Ranking minibinder variants against an FCP1 homology domain protein

The target is an FCP1 homology domain-containing protein from the Patescibacteria group. Its binding site is a patch of helices and loops, with hydrophobic side chains bordered by charged ones.

Target sequence: MKKNKIKIAFDLDGVIVNKPPLVPKRLLEWLFKGGGSRLHYRFPHSNLEQMIRKISHFYLFRPPMGKNINFIKKIAKDDDYELYIVSSRYSFLKRETEIWLEKRNLEKLFKKIYLNEKNEQPHLFKEKVLKEIKPDIFIDDDEAIVDYLCQKTKTHIYCFSLKKVTPKPETNLFLSSLELLFR

The starting minibinder, 64 residues long: MSQEEKKELYNRKVAYAMKVFAEFEAALARYRKNPTEETVAELMRVLDKLFAALIEGVDADEAL

Backbone model:
Amino acid sequence: MKKNKIKIAFDLDGVIVNKPPLVPKRLLEWLFKGGGSRLHYRFPHSNLEQMIRKISHFYLFRPPMGKNINFIKKIAKDDDYELYIVSSRYSFLKRETEIWLEKRNLEKLFKKIYLNEKNEQPHLFKEKVLKEIKPDIFIDDDEAIVDYLCQKTKTHIYCFSLKKVTPKPETNLFLSSLELLFR
Amino acid sequence: MSQEEKKELYNRKVAYAMKVFAEFEAALARYRKNPTEETVAELMRVLDKLFAALIEGVDADEAL
């Protein structure tokens, strides 16, 4: 067997896990009232905010990115690939995250699942983990994080977006479908 | 209402929401172990209760 597998790392939210359509708007509006800035991500310290975020991550409320999961399941059967999840979700979401992956039969497809258990800044956590894994490919939907990581690692970084592609010549390769990774 | 009374109301609303969240987690666990019409109905009832409790917490937070 060859030693050199193609290592692919995936972000969780916006790549594997979709948005929660069923949480009351009153709660969502409150959650986003204080909005983060580019690469400055706020940790939710209050029990109230953490409870609202936990319920929003309940597996019945967060549908899968169906086409992306189908692609991941296909390549997981191919011994040429070694798959990882790298998610910056904060530690208080660990249980909800594990349940979500279990319900979709996804956790066993990955060599390792990295969660942000020390509650680091998302871009710094992802940089650290990518330097450990040294994957060939990383896919994330957060353009600010993609821009940052392109400057910090030799990994081929793609920005996943279902909308339009807005190319930046020096940093980003946009994907509207994971199938395009291999033509 | 004084600022101190508003903070005490907020803390009470959050404490109640935490209690209901524990009820929701228990109802979820029962549903996952034995998915029946009865465990689904209880899960939905507690979920509605939880959303109401969380909204009251948010209202109290905004009043601070």

The binder meets the site with two helices. All structures and outcomes here are computed from models of the two proteins together, not measured. Each mutant is built from and compared with the incumbent, the best design so far.

The first mutant is L47M+L54I, on the binder's second helix. Leu47 rests on target Ile55 and Phe61, and Leu54 on target Leu27, Met51 and Ile52. Computed binding goes down sharply, and the model finds no reliable pose. Both changes keep the side chains hydrophobic, so shape probably matters at one or both positions.

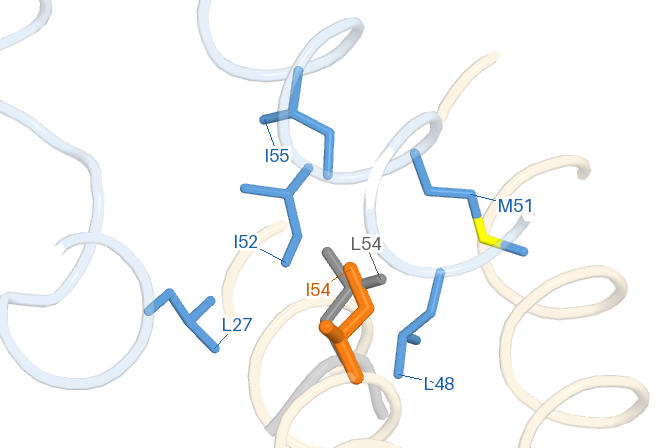
L54I beside target Leu27, Met51 and Ile52, with the old side chain gray, the new one orange and target residues blue. Only one of the repeated predictions is pictured each time, with dashes for its possible hydrogen bonds; the text follows the consensus of the predictions, so the two can differ.

A17G+E62Q changes Ala17, which touches target Met51, and Glu62, which lies against target Trp30 and forms salt bridges with target Arg26 and Lys33. Predicted affinity is far lower, with no clear placement. Glycine may loosen the first helix, while neutral glutamine cannot keep the salt bridges.

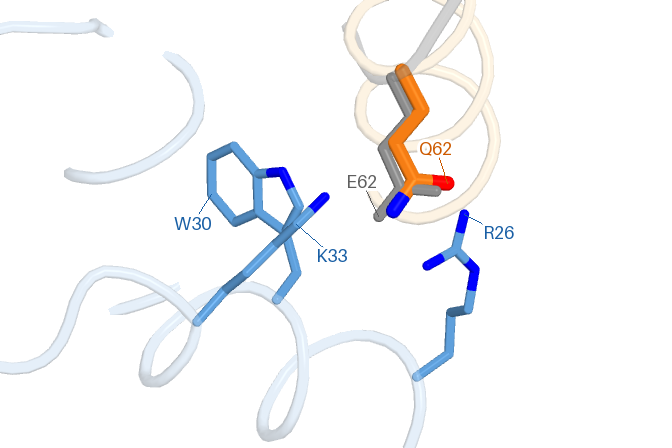
E62Q laid onto the earlier pose, with target Arg26, Trp30 and Lys33.

Next is F51M+G57R. Phe51 nestles among target Pro24, Leu27, Ile55 and Phe61, while Gly57 grazes target Leu48. By the model, this mutant is much less likely to bind, and its pose is uncertain. Losing the ring or crowding in an arginine could each be responsible.

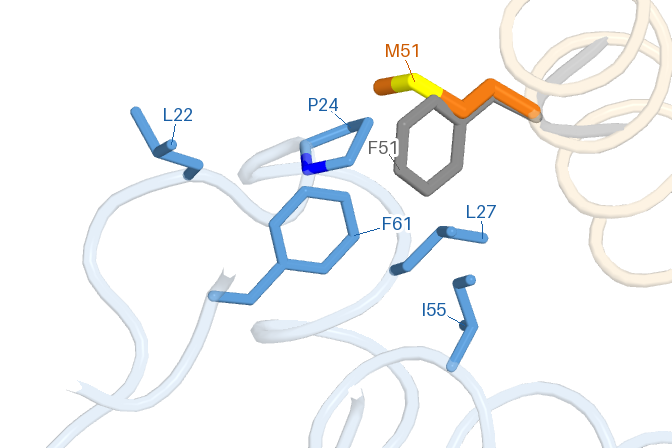
F51M laid onto the earlier pose, among target Pro24, Leu27, Ile55 and Phe61.

R32W+V58N replaces Arg32, which pairs with target Glu102, and Val58, which leans on target Trp30. The pair is predicted to destabilize the complex greatly. No dependable structure emerges, but plausible costs are the lost salt bridge and a polar amide against the tryptophan.

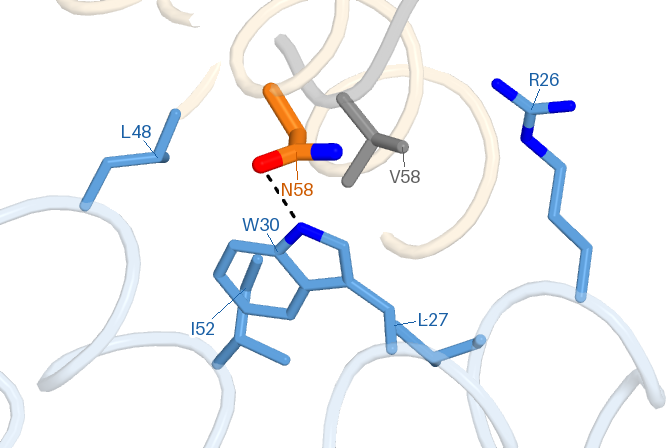
V58N near target Arg26, Leu27 and Trp30.

L28R+V58F varies the same neighbor of target Trp30, along with Leu28, which contacts target Phe58. Computed binding drops steeply, leaving the pose unresolved. Phenylalanine may be too bulky for valine's place, or arginine may suit the aromatic patch poorly.

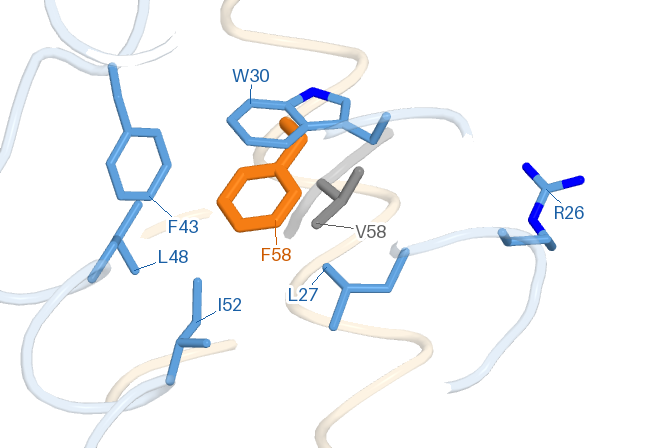
V58F with target Trp30, Phe43, Leu48 and Ile52.

In F51E+V58L, the changes fall on Phe51, in the target's hydrophobic cluster around Ile55, and Val58, beside target Trp30. Predicted affinity is much lower, and the binder cannot be placed with confidence. Burying a carboxylate is the likeliest problem, though the leucine may contribute.

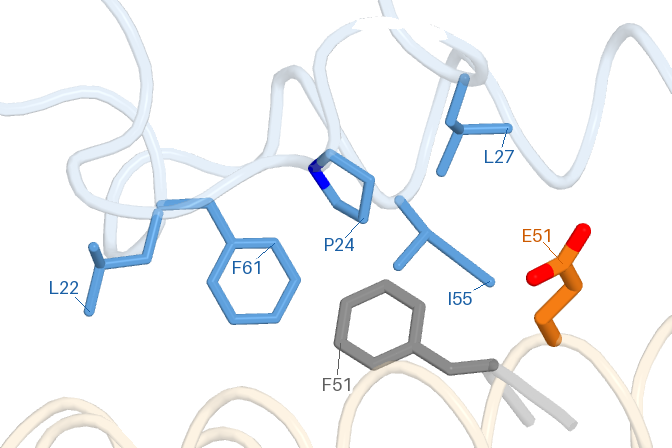
F51E among target Pro24, Leu27, Ile55 and Phe61.

E25K+L54Y alters Glu25, the salt bridge partner of target Arg95, and Leu54, which sits against target Leu27, Met51 and Ile52. The model rates it far less likely to bind and offers no trustworthy pose. Lysine could repel the arginine, and tyrosine could overfill the leucine's space.

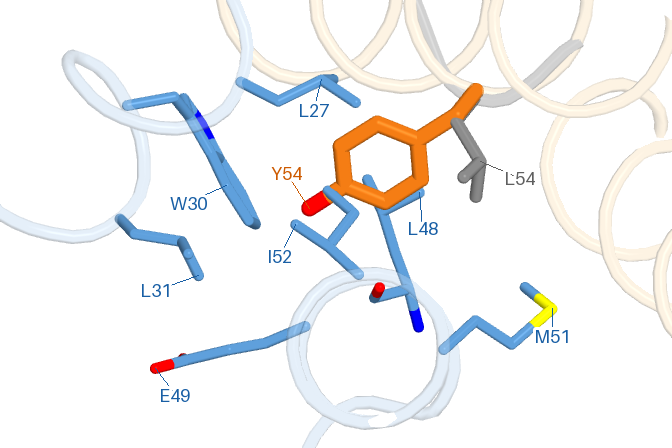
L54Y laid onto the earlier pose, near target Leu27, Met51 and Ile52.

F21V+L54F swaps that same leucine together with Phe21, which lies across target Met51 and Lys54. Computed binding goes far down, again without a settled pose. Every replacement of binder Leu54 has now fared badly, suggesting a snug fit, although each came with another change.

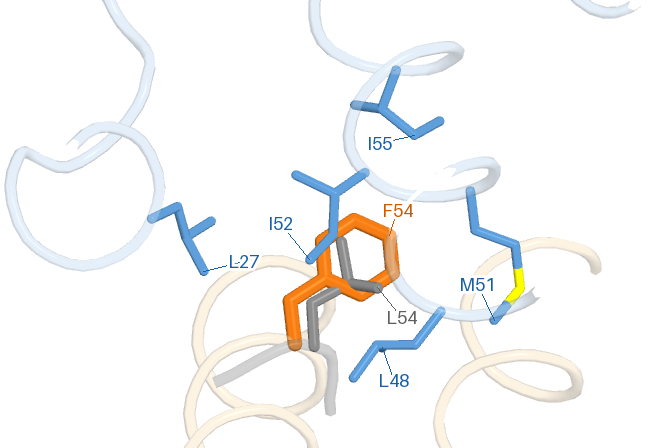
L54F beside target Leu27, Met51 and Ile52.

M18E+L47I changes Met18, which touches target Asn47 and Met51, and Leu47, which touches target Ile55 and Phe61. Predicted affinity is much higher, and this mutant becomes the incumbent. Glu18 keeps both neighbors and adds a hydrogen bond to target Asn47, while Ile47 rests on target Phe61 alone. The gain could come from the new bond or from the fit of the branched isoleucine.

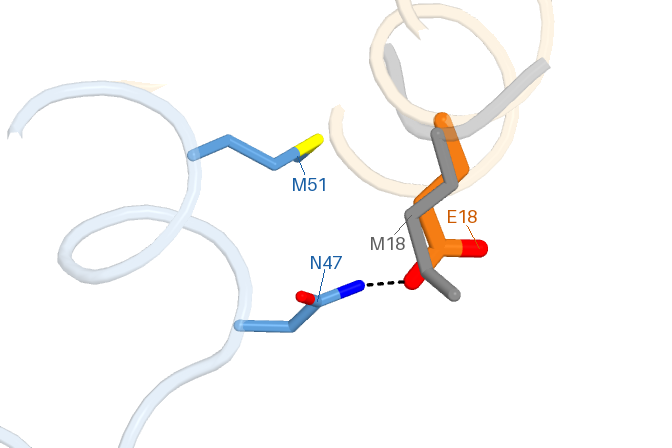
M18E with target Asn47 and Met51.

R32Y+F51M replaces Arg32, now touching target Ile99 as well as Glu102, and Phe51 in the hydrophobic cluster. Computed binding goes down. Tyr32 reaches target Tyr59, Ile99 and Lys103 but gives up the salt bridge, and Met51 loses target Leu27. Both mutants carrying F51M have lost ground, which hints that methionine fills this space less well than a ring.

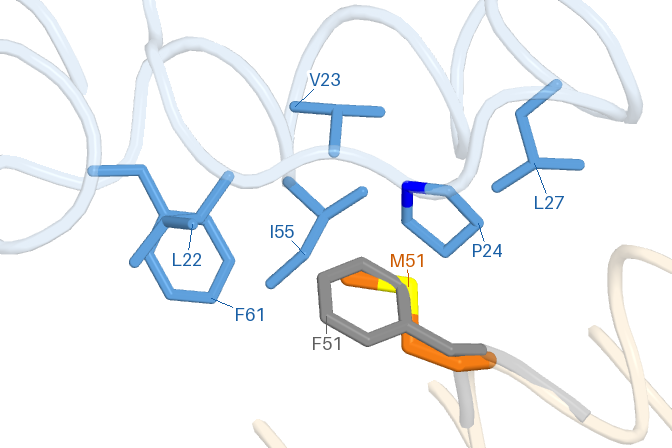
F51M with target Pro24, Leu27, Ile55 and Phe61.

F21E+L28D puts acids in place of Phe21, on target Met51 and Lys54, and Leu28, on target Phe58. Together they are predicted to stabilize the complex, and both carry forward. Glu21 keeps target Met51 and forms a salt bridge with target Lys54, while Asp28 keeps target Phe58 and hydrogen bonds to target Tyr59. Binder Leu43 and Ile47 now reach target Phe58, and binder Arg32 trades target Glu102 for Tyr59. The new polar bonds, the closer packing or both may explain the gain.

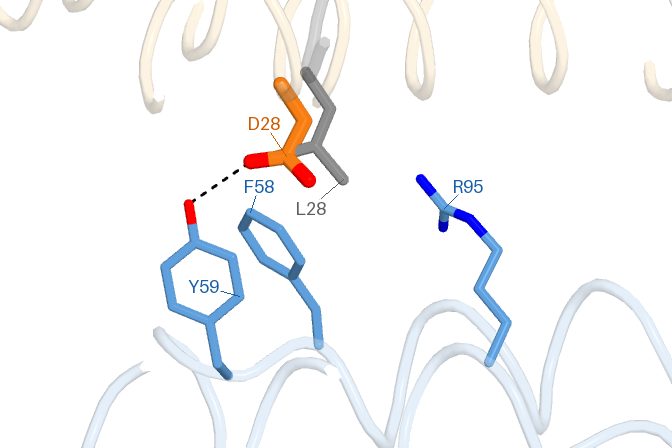
L28D beside target Phe58, Tyr59 and Arg95.

V58E+D61V changes two residues lying against target Trp30, with Asp61 also hydrogen bonding to it. Predicted affinity is far lower. The binder adopts a different pose, in which Glu58 bonds to target Trp30 and Arg38, and Val61 meets target His40 and Tyr41. The original pair probably helps hold the binder in register around the tryptophan.

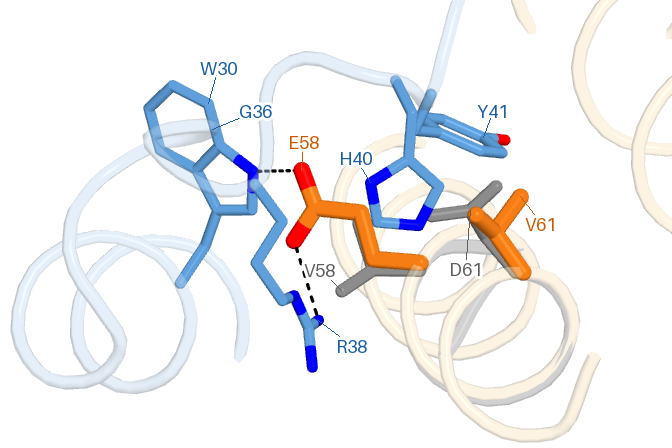
V58E+D61V with the old binder laid onto the new pose, near target Trp30, Arg38, His40 and Tyr41.

L43V+M44L involves Leu43, which contacts target Phe58, and Met44, which only brushes target Leu60. Computed binding is essentially unchanged, so the incumbent stays. Val43 still reaches target Phe58 and Leu44 has no lasting contact, suggesting that this edge tolerates modest hydrophobic swaps.

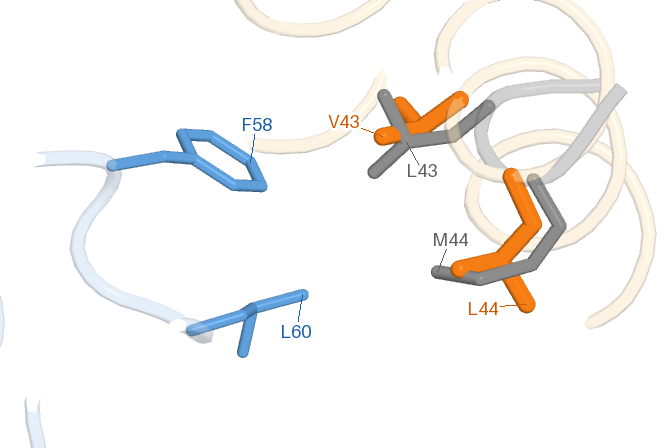
L43V+M44L with target Phe58 and Leu60.

A17K+G57A enlarges Ala17, against target Met51, and Gly57, at the fringe of target Leu48. The mutant is much less likely to bind, by the model, and has no convincing pose. Either side chain might lack room where the proteins come close.

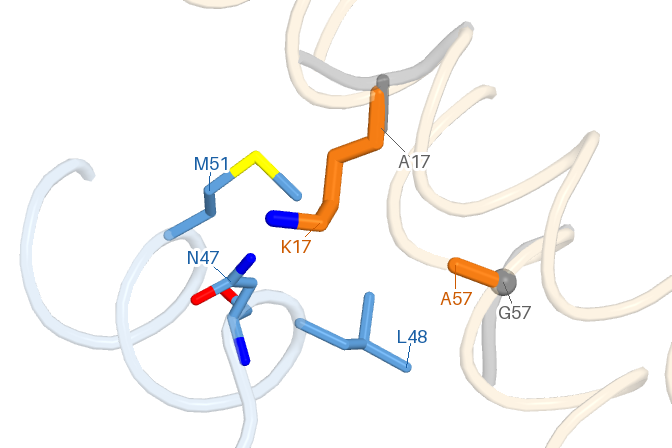
A17K+G57A laid onto the earlier pose, with target Asn47, Leu48 and Met51.

R30E+G57A repeats the alanine near target Leu48 and changes Arg30, which has no steady partner on the target. Predicted affinity is about the same, and neither change is kept. Ala57 settles against target Leu48, while binder Asp28 loses its packing against target Tyr59. Since alanine seems tolerated here, A17K probably caused the previous drop.

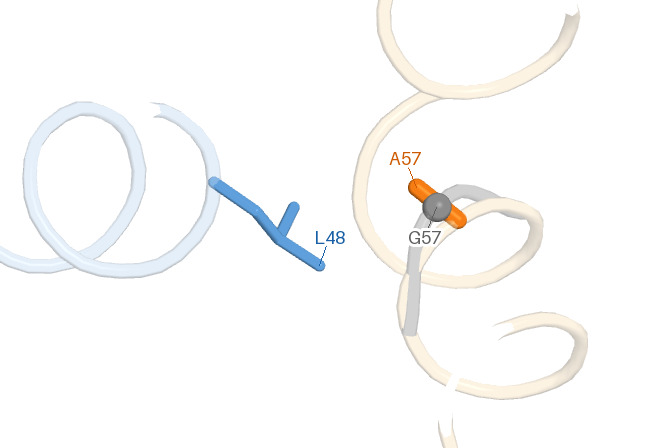
G57A beside target Leu48.

L43A+F51K replaces Leu43, on target Phe58, and Phe51, now touching target Val23, Pro24, Leu27, Ile55 and Phe61. It is predicted to destabilize the complex severely. Ala43 falls out of contact and Lys51 retains only target Pro24. Binder Phe24 also loses target Ile55, and binder Asp28 loses target Tyr59. A charge in the hydrophobic cluster again looks costly, though the shorter alanine may share the blame.

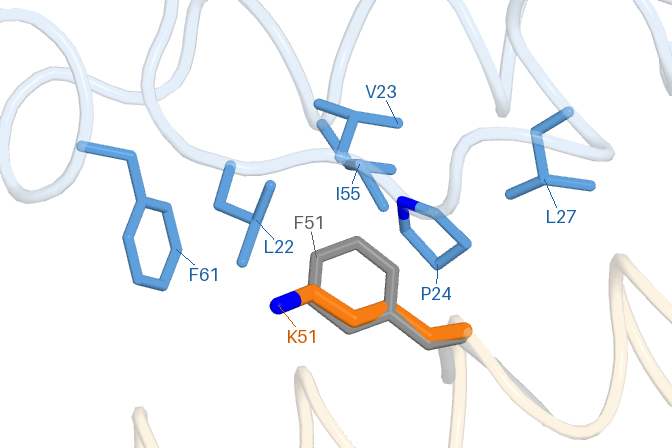
F51K among target Val23, Pro24, Leu27, Ile55 and Phe61.

E21F+V40Y changes Glu21, which touches target Met51 and pairs with target Lys54, and Val40, which has no regular target contact. Computed binding goes up, making this the incumbent. The restored Phe21 lies across target Met51 and Lys54, while Tyr40 just skims target Leu60. The ring's packing may be worth more than the salt bridge, which would point to L28D as the source of the earlier gain. Tyr40 could also help, though its contacts do little to explain how.

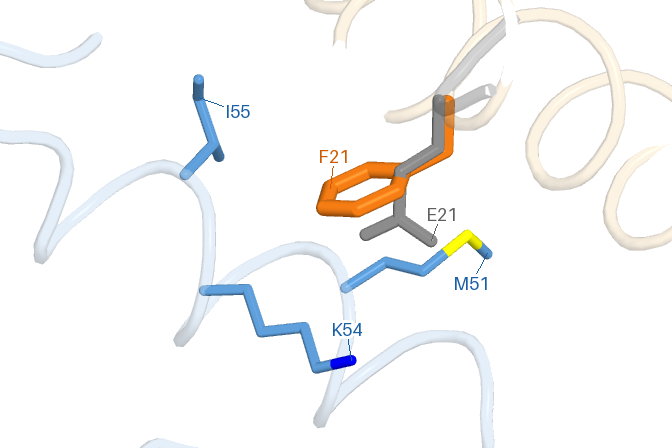
E21F with target Met51, Lys54 and Ile55.

E18M+P35D alters Glu18, which hydrogen bonds to target Asn47 and touches target Met51, and Pro35, a binder loop residue with no steady target contact. By the model, it is about as likely to bind, and the incumbent stands. Met18 rests against both neighbors without the hydrogen bond, Asp35 makes no lasting contact, and binder Tyr10 loses target Leu48. The bond thus seems dispensable, hinting that L47I mattered more in the M18E+L47I pair.

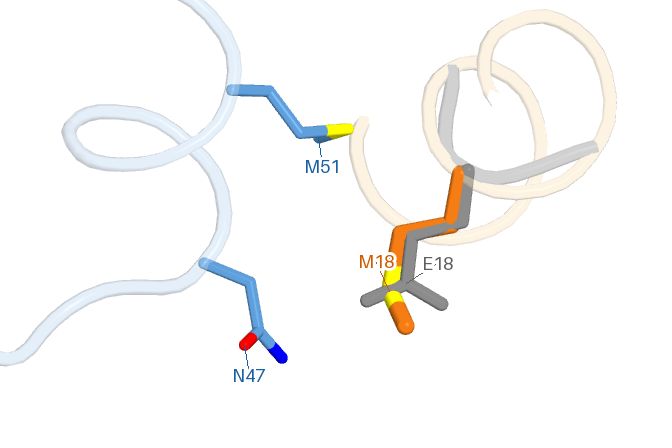
E18M beside target Asn47 and Met51.

The best design overall is the E21F+V40Y mutant, which differs from the start by M18E+L28D+V40Y+L47I. Its predicted affinity is far higher than the start's, and its interface is modeled with confidence.

Final sequence: MSQEEKKELYNRKVAYAEKVFAEFEAADARYRKNPTEETYAELMRVIDKLFAALIEGVDADEAL

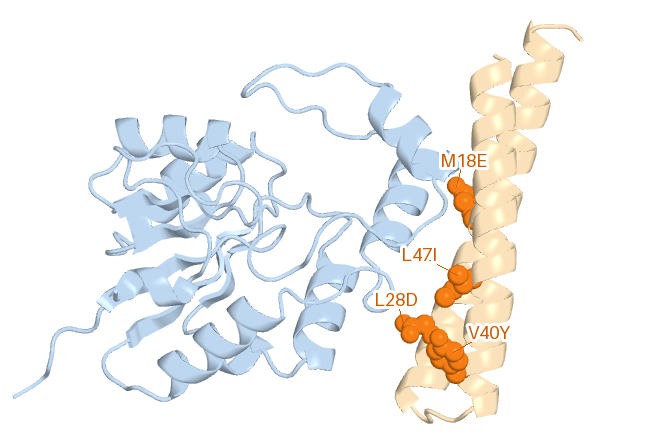
The final complex, with the target pale blue, the binder pale orange and side chains that differ from the start as orange spheres.

The predictions favor a closely fitted hydrophobic center. On the binder, that means phenylalanine at 51 for the target's Pro24, Leu27, Ile55 and Phe61, leucine at 54 for its Leu27, Met51 and Ile52, and isoleucine at 47 for its Phe58 and Phe61. Binder Phe24 and Leu50 cover target Ile55, while Phe21 and a small Ala17 cover target Met51.

Around that center, they favor matched polar partners: binder Asp28 for target Tyr59, Glu25 for target Arg95, Asp59 for target Arg26, and Glu62 for target Arg26 and Lys33. Binder Val58 and Asp61 hold target Trp30. Binder positions 18, 30, 35 and 44 appear more forgiving, as do valine at 43 and alanine at 57.

Because changes came in pairs, these individual preferences are inferences. Still, the models argue against a charge at binder position 51, a reshaped or larger side chain at 54, glycine or lysine at 17, replacing Val58, and removing the acids that face the target's basic rim.